This design run was aimed at a DUF3848 domain-containing protein from a Lachnospiraceae bacterium. Everything said here about structure or binding is computed, not measured at the bench.

Target sequence: MEEKELKELLLEKLHIELHLFKDSMLQKTKKEIYEAPYKIEVYVNMYEILMEEVENLDIETVRGILHWKYGILESLYEEWPGHDDNSFDELKSYVGSELGVMAQGDISCRRENEDGEKLYQAA

Starting design: RRARRLEARLARLLRRVRAVRDQIYALFDEFRETGEMTAEQRAEFQRLADIFFDLLPEIAVVVDALSRRRRRRRRR

Predicted complex (target, then binder):
Amino acid sequence: MEEKELKELLLEKLHIELHLFKDSMLQKTKKEIYEAPYKIEVYVNMYEILMEEVENLDIETVRGILHWKYGILESLYEEWPGHDDNSFDELKSYVGSELGVMAQGDISCRRENEDGEKLYQAA
Amino acid sequence: RRARRLEARLARLLRRVRAVRDQIYALFDEFRETGEMTAEQRAEFQRLADIFFDLLPEIAVVVDALSRRRRRRRRR
Repeated sequence: MEEKELKELLLEKLHIELHLFKDSMLQKTKKEIYEAPYKIEVYVNMYEILMEEVENLDIETVRGILHWKYGILESLYEEWPGHDDNSFDELKSYVGSELGVMAQGDISCRRENEDGEKLYQAA
Repeated sequence: RRARRLEARLARLLRRVRAVRDQIYALFDEFRETGEMTAEQRAEFQRLADIFFDLLPEIAVVVDALSRRRRRRRRR
């Protein structure tokens, strides 16, 4: 059994878990959904983190997680201690970094405003 | 001999989990078109998801058993 196949199964489990969560949210009233933005945000963020991190896991970790009979996302959510402190700071740092990238890329995307300087930045 | 039975079991488990996955993705395609799941589709999705989730630990157990047999054969 190749590492790739085990990692694909793990990614598929996570994908299905997210869809189950989304469906459970859509069964709530609009008011109930609006009052649950924190859980929705954390769930989506954890999913996105895992989509990037599974590729870097060693095979022993992947096999151990596949033994886990509970929902991965719900287990992580229930055990999340700070709800905001570390993940918000990390998200804040990420946003700041990406805004810098956008500023450089936006200049190159807007070079049709006739400034040769934008061509240099895109190169 | 035991390795061959474990490999056959793994192949069967993989076929089952992939078939269940394909049925789940077919449901995703259905409600992606309509934007909502019917009560019947929701029940089927939950049923298929439960089967998928139950198969993963079984696969992990067989993979572990095959991995342990490979290490024992190397020691000989």

The starting design is a 76-residue minibinder whose two helices were modelled against a mostly helical face of the target. Along helix 1, binder Leu10 and Leu14 met target Met1, Val17 met Leu9, Ile24 met Ile16, Tyr25 met His15 and Phe28 met His19. Arg18 and Arg21 formed salt bridges with target Glu5 and Glu12.

Helix 2 carried the larger nonpolar patch. Binder Phe45, Ala49, Phe52, Phe53, Leu56 and Ile59 covered a strip of the target from Leu9 to Leu20, with Leu56 also reaching Leu66. Further along, Ala60 and Val61 lay against His67, and Val63 touched Met1, Leu6 and Arg63. Arg42 paired with target Asp23, and Asp64 with Arg63. The binder ends in a run of arginines.

## Trial 1: the Phe pair

Phe52Ile + Phe53Met + Pro57Ala gave a far poorer predicted binder than the running best, which was still the starting design. Phe52 had rested on target Glu12, Lys13 and Ile16, and Phe53 on Lys13, Ile16, Glu17 and Leu20, while Pro57 only grazed Leu66 and His67. The model could not place the mutant reliably, so its new contacts are unknown. Losing two aromatic rings from the center of the interface may be the reason.

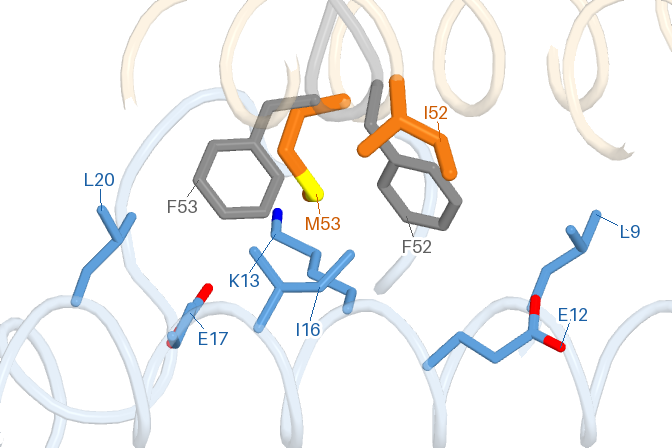
Phe53Met and Phe52Ile, laid onto the earlier design's pose, with the old side chains gray, the new ones orange and target residues including Lys13, Ile16 and Leu20 blue. Here and below, any dashes link polar atoms that lie close in one sampled model; the text counts only contacts that most of the models share.

## Trial 2: four sites on two helices

Leu14Phe + Arg21Thr + Arg42Glu + Ala49Phe was predicted to weaken binding greatly, and the starting design was kept. Leu14 had touched target Met1, Ala49 had touched Leu20, and Arg21 and Arg42 had paired with Glu12 and Asp23. No dependable pose came back. One likely problem is Arg42Glu, which set a negative charge where a positive one had faced Asp23.

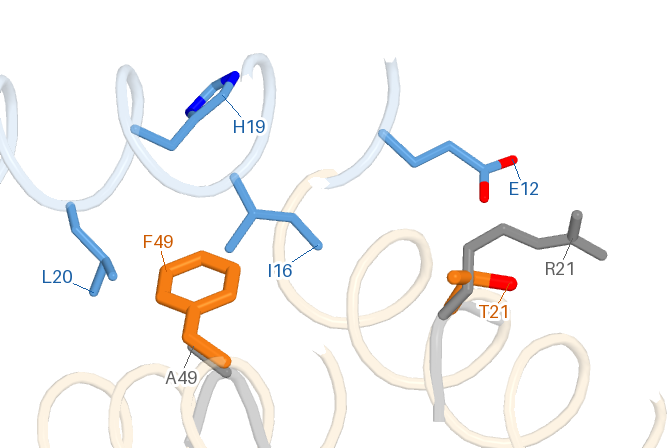
Ala49Phe and Arg21Thr, laid onto the earlier design's pose, near target Glu12, Ile16, His19 and Leu20.

## Trial 3: arginines out, arginine in

With Leu14Phe + Arg18Gln + Arg21Ala + Phe53Arg, predicted binding was much weaker than the running best's, so nothing was carried forward. The edits replaced the binder's partners for target Glu5 and Glu12, and put a charged side chain where Phe53 had covered Ile16 and Leu20. The mutant's position on the target was uncertain. Losing two positive charges opposite two acidic residues plausibly contributed.

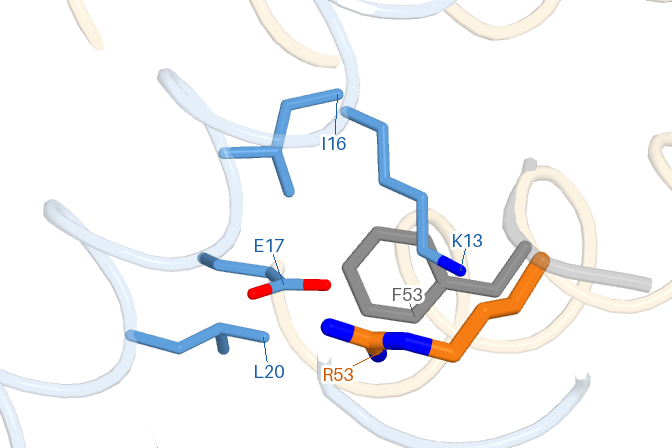
Phe53Arg, laid onto the earlier design's pose, near target Lys13, Ile16, Glu17 and Leu20.

## Trial 4: Phe52 and two valines

Phe52Trp + Val61Leu + Val63Pro was computed to be far less favorable than the running best, and the starting design stood. Phe52 had sat on Glu12, Lys13 and Ile16, Val61 on His67, and Val63 on Met1, Leu6 and Arg63. Again the model settled on no trustworthy pose. Tryptophan is bulkier than phenylalanine and may not have fitted at 52, though the trial cannot separate the three substitutions.

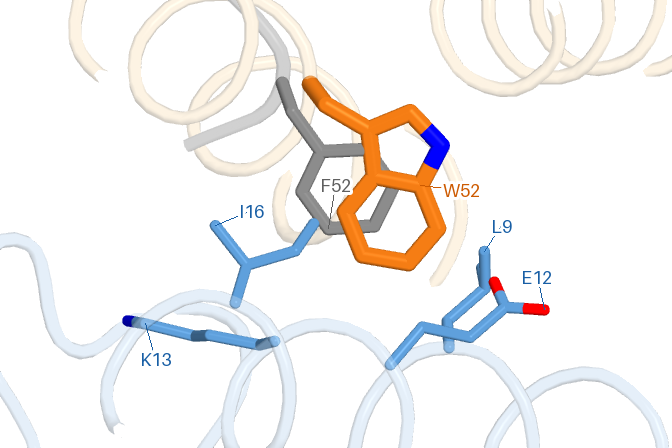
Phe52Trp, laid onto the earlier design's pose, near target Leu9, Glu12, Lys13 and Ile16.

## Trial 5: Phe52, Pro57 and Ser67

Phe52Arg + Pro57Trp + Ser67Gln was a far poorer predicted binder, leaving the running best unchanged. Pro57 and Ser67 had made only marginal contact, with Leu66 and His67 and with Arg63 respectively, so Phe52 was the main contact altered. The mutant's pose was unreliable. Arginine at 52 would bring positive charge near target Lys13, a plausible source of trouble.

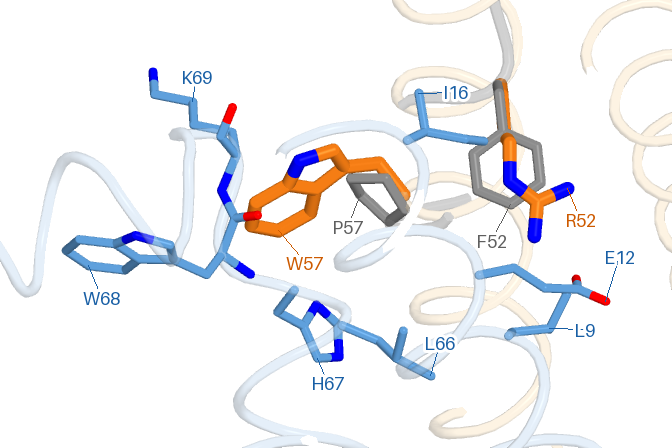
Phe52Arg and Pro57Trp, laid onto the earlier design's pose, near target residues including Glu12, Ile16, Leu66 and His67.

## Trial 6: Phe28, Phe31 and Ile59

Phe28Trp + Phe31Leu + Ile59Leu was predicted to weaken binding, and the starting design remained the running best. Trp28 reached His15 and Ile16 as well as His19, the only one of these that Phe28 had touched. Leu59 kept the contact with Leu9, while Leu31 lost Phe31's slight touch on His19. Elsewhere, Tyr25 let go of His15. The contacts don't clearly explain the result, since position 28 gained some.

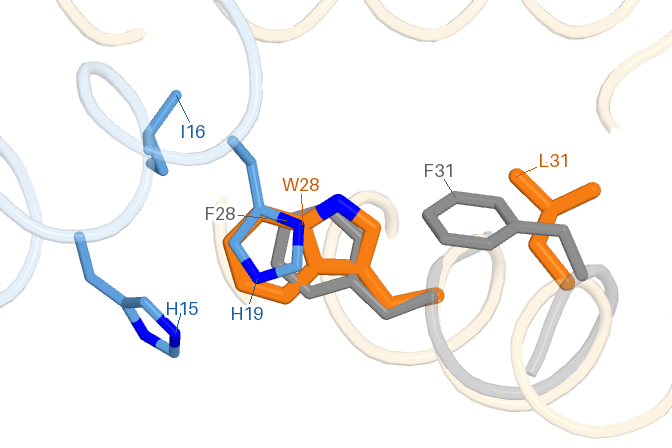
Phe28Trp and Phe31Leu, with the old binder laid onto the new pose, near target His15, Ile16 and His19.

## Trial 7: four sites on helix 2

Predicted binding was far weaker with Arg42Gln + Leu56Met + Ile59Phe + Ala60Arg, and the mutant was dropped. Arg42 had paired with Asp23, Leu56 had met Leu9, Lys13 and Leu66, Ile59 had met Leu9, and Ala60 had lain against Leu66 and His67. No firm pose emerged. A long, charged arginine in place of small Ala60 may have been hard to accommodate beside Leu66.

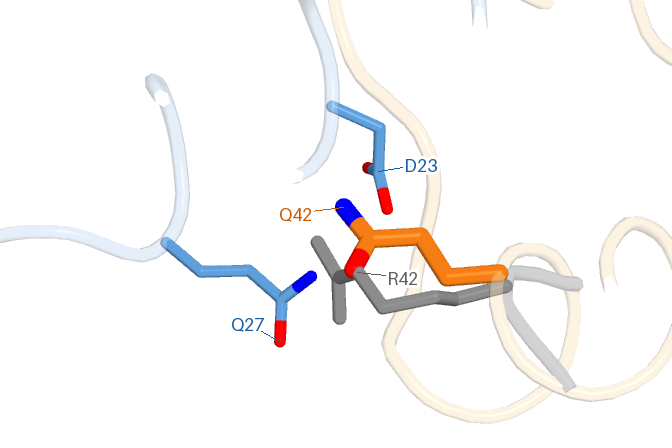
Arg42Gln, laid onto the earlier design's pose, near target Asp23 and Gln27.

## Trial 8: a charge shuffle and a smaller side chain

Arg18Lys + Tyr25Arg + Phe53Leu + Asp64Glu was a poorer predicted binder than the starting design, which was kept. Lys18 preserved the salt bridge with target Glu5. Arg25 formed one with Glu12, but Arg21 lost its own to the same residue. Leu53 held only Lys13, giving up Ile16, Glu17 and Leu20, and Glu64 merely brushed Arg63. The smaller, nonaromatic leucine probably covered too little of the target.

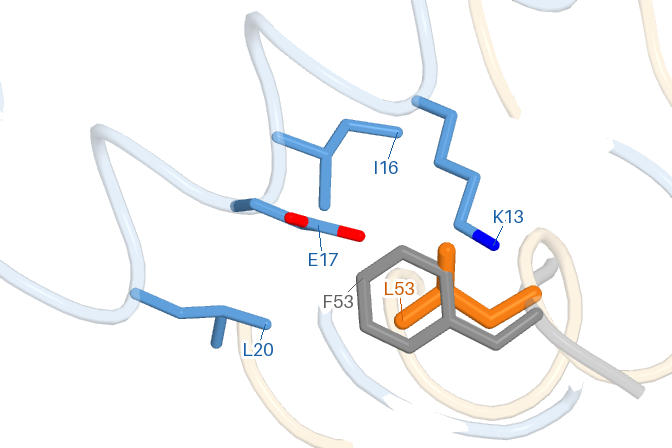
Phe53Leu near target Lys13, Ile16, Glu17 and Leu20.

## Trial 9: Phe45, Val61 and Asp64

Phe45Val + Val61Asn + Asp64Trp was computed to be unfavorable against the running best, and was not carried forward. Val45 scarcely reached Leu20, where Phe45 had also covered Ile16 and His19. Asn61 gained hydrogen bonds to Arg63 and His67, while Trp64 traded Asp64's salt bridge for contact with Glu60 and Arg63. Leu10 and Leu14 also lost Met1. Valine's smaller size could account for the thinner contact at 45.

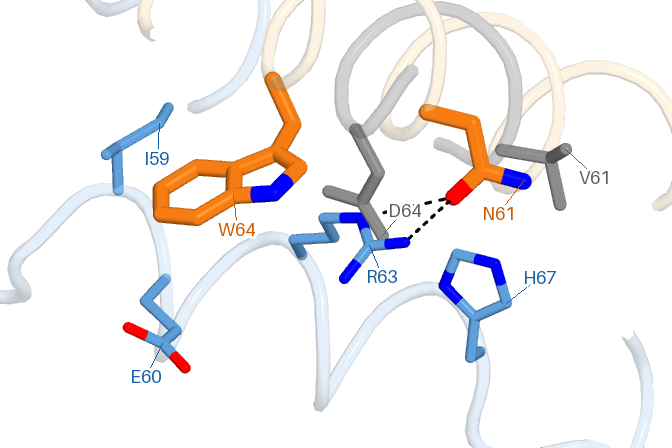
Asp64Trp and Val61Asn near target Ile59, Glu60, Arg63 and His67.

## Trial 10: Val17, Phe28 and Met37

For Val17Leu + Phe28Arg + Met37Ile, the model expected weaker binding, and the starting design held its place. Leu17 still met target Leu9. Arg28 swapped contact with His19 for a hydrogen bond to His15, and Ile37 only skimmed Asp23, which Met37 had covered. Ile59 also lost Leu9. The charged Arg28 may have been a poor substitute for a nonpolar side chain.

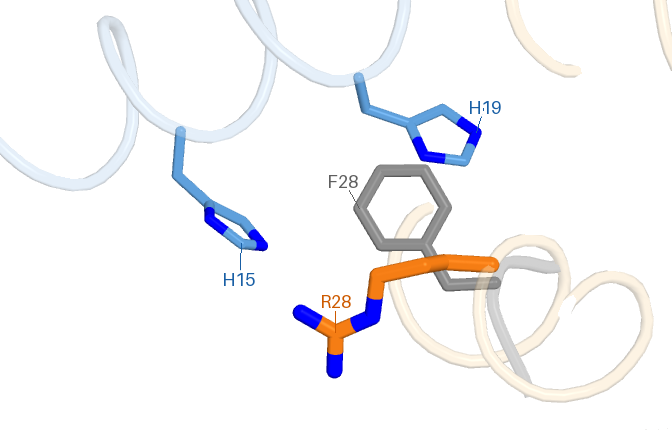
Phe28Arg, with the old binder laid onto the new pose, near target His15 and His19.

## Trial 11: Leu10, Met37 and Pro57

Leu10Gly + Met37Phe + Pro57Asp was predicted to weaken binding greatly, so the running best did not change. Leu10 had covered target Met1, Met37 had covered Asp23, and Pro57 had made slight contact with Leu66 and His67. The model gave no secure placement for the mutant. Glycine has no side chain with which to cover Met1, which may be part of the answer.

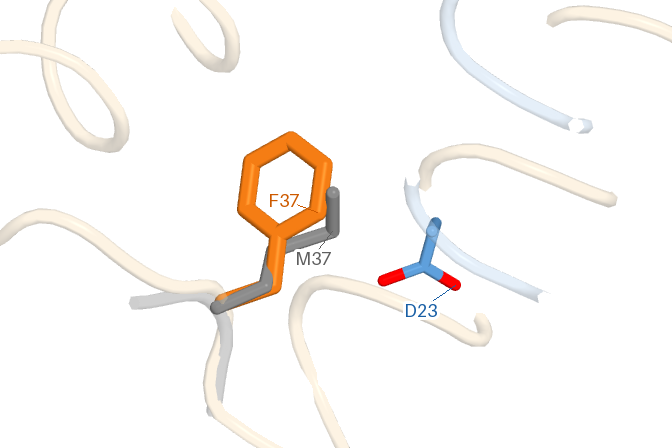
Met37Phe, laid onto the earlier design's pose, near target Asp23.

## Trial 12: Phe28, Gln46, Phe53 and Asp64

Phe28His + Gln46Asp + Phe53Leu + Asp64Glu was a far poorer predicted binder, and the starting design was retained. Phe28 had touched His19, Gln46 had just reached Leu20, Phe53 had spanned Lys13 to Leu20, and Asp64 had engaged Arg63 and His67. The mutant's contacts could not be read with confidence. Shrinking Phe53 to leucine is a reasonable suspect, but it was not tested alone.

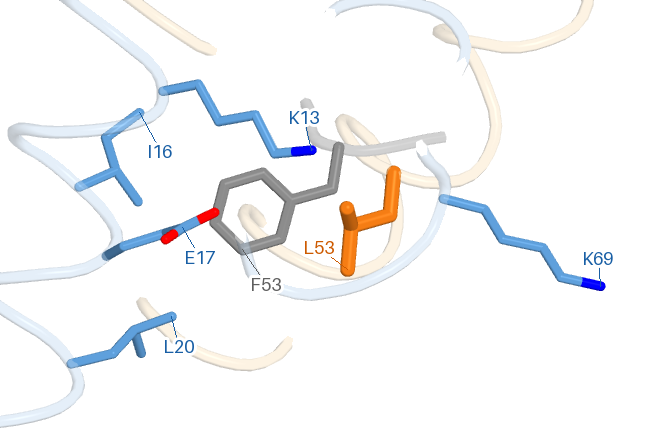
Phe53Leu, laid onto the earlier design's pose, near target residues including Lys13, Ile16, Glu17 and Leu20.

## Trial 13: Ile24, Phe28 and Ser67

Ile24Val + Phe28Ile + Ser67Glu was a better predicted binder than the starting design and became the new running best. Val24 still met Ile16, Ile28 still met His19, and Glu67 stayed at the edge of Arg63. Around them, Tyr25 gained Ile16, Phe31 gained Leu26 and Arg71 formed a salt bridge with Glu60, while Met37 lost Asp23 and Phe45 lost Ile16. Negative Glu67 near positive Arg63 may have helped.

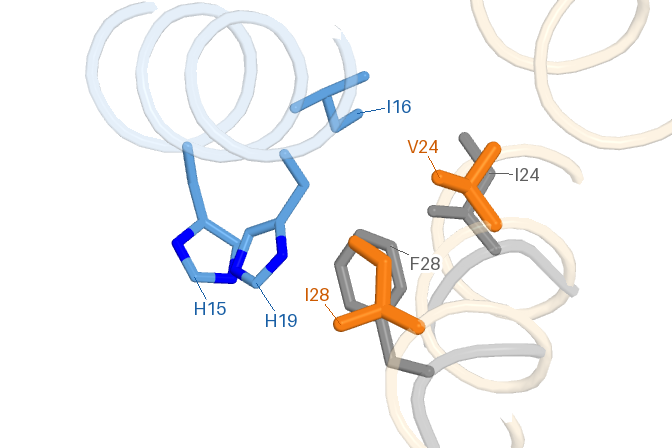
Phe28Ile and Ile24Val near target His15, Ile16 and His19.

## Trial 14: Ile28, Gln46, Phe52 and Val61

Made on the Trial 13 design, Ile28Asp + Gln46Tyr + Phe52Tyr + Val61Ile was predicted to weaken binding, so that design stayed the running best. Asp28 kept His19 and added a hydrogen bond to it. Tyr46 gained Leu20 and Asp23, Tyr52 added hydrogen bonds to Glu12 and the backbone of Leu9, and Ile61 held His67. Tyr25, however, lost both His15 and Ile16. Charged Asp28 may have suited this partly nonpolar spot poorly, despite the added polar contacts.

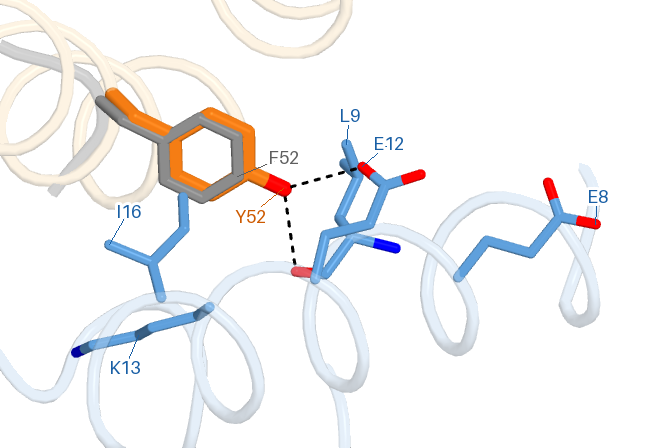
Phe52Tyr near target residues including Leu9, Glu12, Lys13 and Ile16.

## Trial 15: Phe31, Arg32, Met37 and Val61

Phe31Leu + Arg32Glu + Met37Leu + Val61Ser was predicted to strengthen binding, and it replaced the Trial 13 design as the running best. Leu31 moved from Phe31's partner, Leu26, to Lys22 and Asp23. Glu32 contacted and hydrogen-bonded His19, where Arg32 had held nothing steadily. Leu37 stayed marginal at Asp23, Ser61 kept only a light touch on His67, and Ile28 gained Ile16. The new polar contact at 32 is a likely contributor.

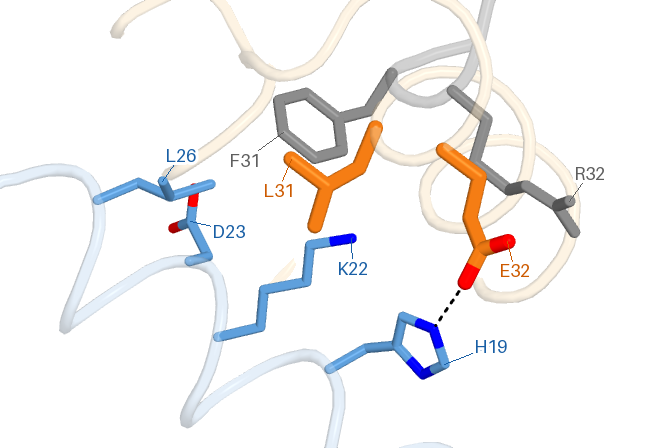
Phe31Leu and Arg32Glu near target His19, Lys22, Asp23 and Leu26.

## Trial 16: Leu31, Glu32, Phe45 and Asp64

Leu31Phe + Glu32Gln + Phe45Trp + Asp64Glu was computed to be far less favorable than the Trial 15 design, which was kept. Phe31 returned to Leu26, Gln32 barely met His19, and Trp45 held the same partners as Phe45: His19, Leu20 and Asp23. Glu64 still touched Arg63 but lost the salt bridge and the hydrogen bond to His67. New contacts with target Glu2, from Val63 and Arg70, did not compensate. The weakened polar contacts at 32 and 64 may explain part of the drop.

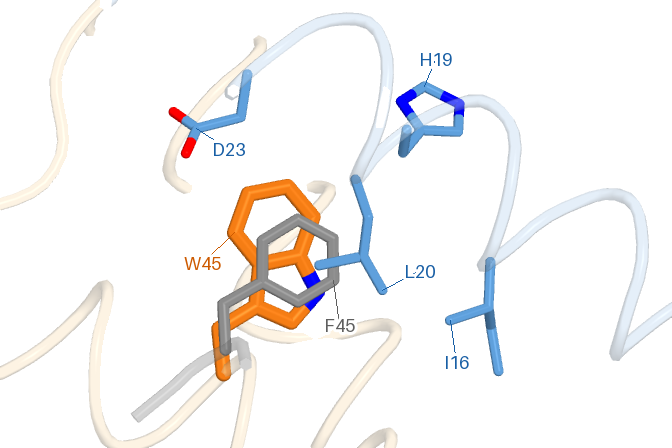
Phe45Trp near target Ile16, His19, Leu20 and Asp23.

## Trial 17: Ile28, Leu31, Arg42 and Pro57

Ile28Met + Leu31Ser + Arg42Ser + Pro57Tyr left predicted binding about level with the running best, so the Trial 15 design was retained. Met28 added His15 to Ile16 and His19, whereas Ser31 lost Lys22 and Asp23. Ser42 gave up the salt bridge but hydrogen-bonded Asp23, and Tyr57 still met His67. Glu32 gained a salt bridge with Lys22 while losing its packing against His19. Gains and losses may simply have balanced.

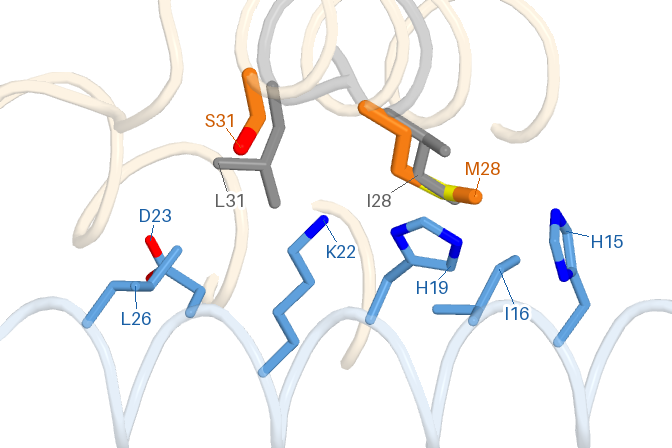
Ile28Met and Leu31Ser near target residues including His15, Ile16, His19 and Asp23.

## The final design

The Trial 15 mutant finished as the overall best, with predicted binding far stronger than the starting design's. It carries Ile24Val, Phe28Ile, Phe31Leu, Arg32Glu, Met37Leu, Val61Ser and Ser67Glu.

Final design: RRARRLEARLARLLRRVRAVRDQVYALIDELEETGELTAEQRAEFQRLADIFFDLLPEIASVVDALERRRRRRRRR

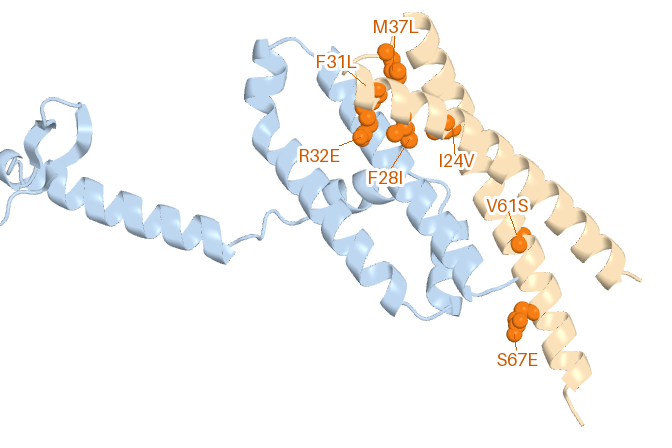
The whole final complex, with the target pale blue, the binder pale orange and the side chains that differ from the start shown as orange spheres.

## What this target wants from a binder

The predictions favor a nonpolar core on helix 2, with aromatic side chains at 45, 52 and 53 facing the target's Lys13, Ile16 and Leu20 region. Every mutant that changed one of these was predicted to be worse, including those with tryptophan at 45 or 52 and tyrosine at 52, so phenylalanine looks the safest choice. Leu56, Ile59 and small Ala60 extend this surface toward Leu9, Leu66 and His67, and mutants altering them also fared worse.

On helix 1, the predictions favor nonpolar residues at 10 and 14 near Met1, and a midsized nonpolar one at 28. Isoleucine came with a gain there and methionine with no clear change, while mutants with tryptophan, arginine, histidine or aspartate did worse.

Charge should complement the target: positive at 18 and 21 for Glu5 and Glu12, and negative at 32, 64 and perhaps 67, near His19 and Arg63. At 64, aspartate looks preferable even to glutamate. Arg42 suits Asp23, but serine appeared in a mutant that held level, so a positive charge there may not be essential; glutamate is best avoided.

Positions 31, 37 and 61 seem more forgiving. Because the substitutions were always tested in groups, these are leanings for each position, not isolated effects.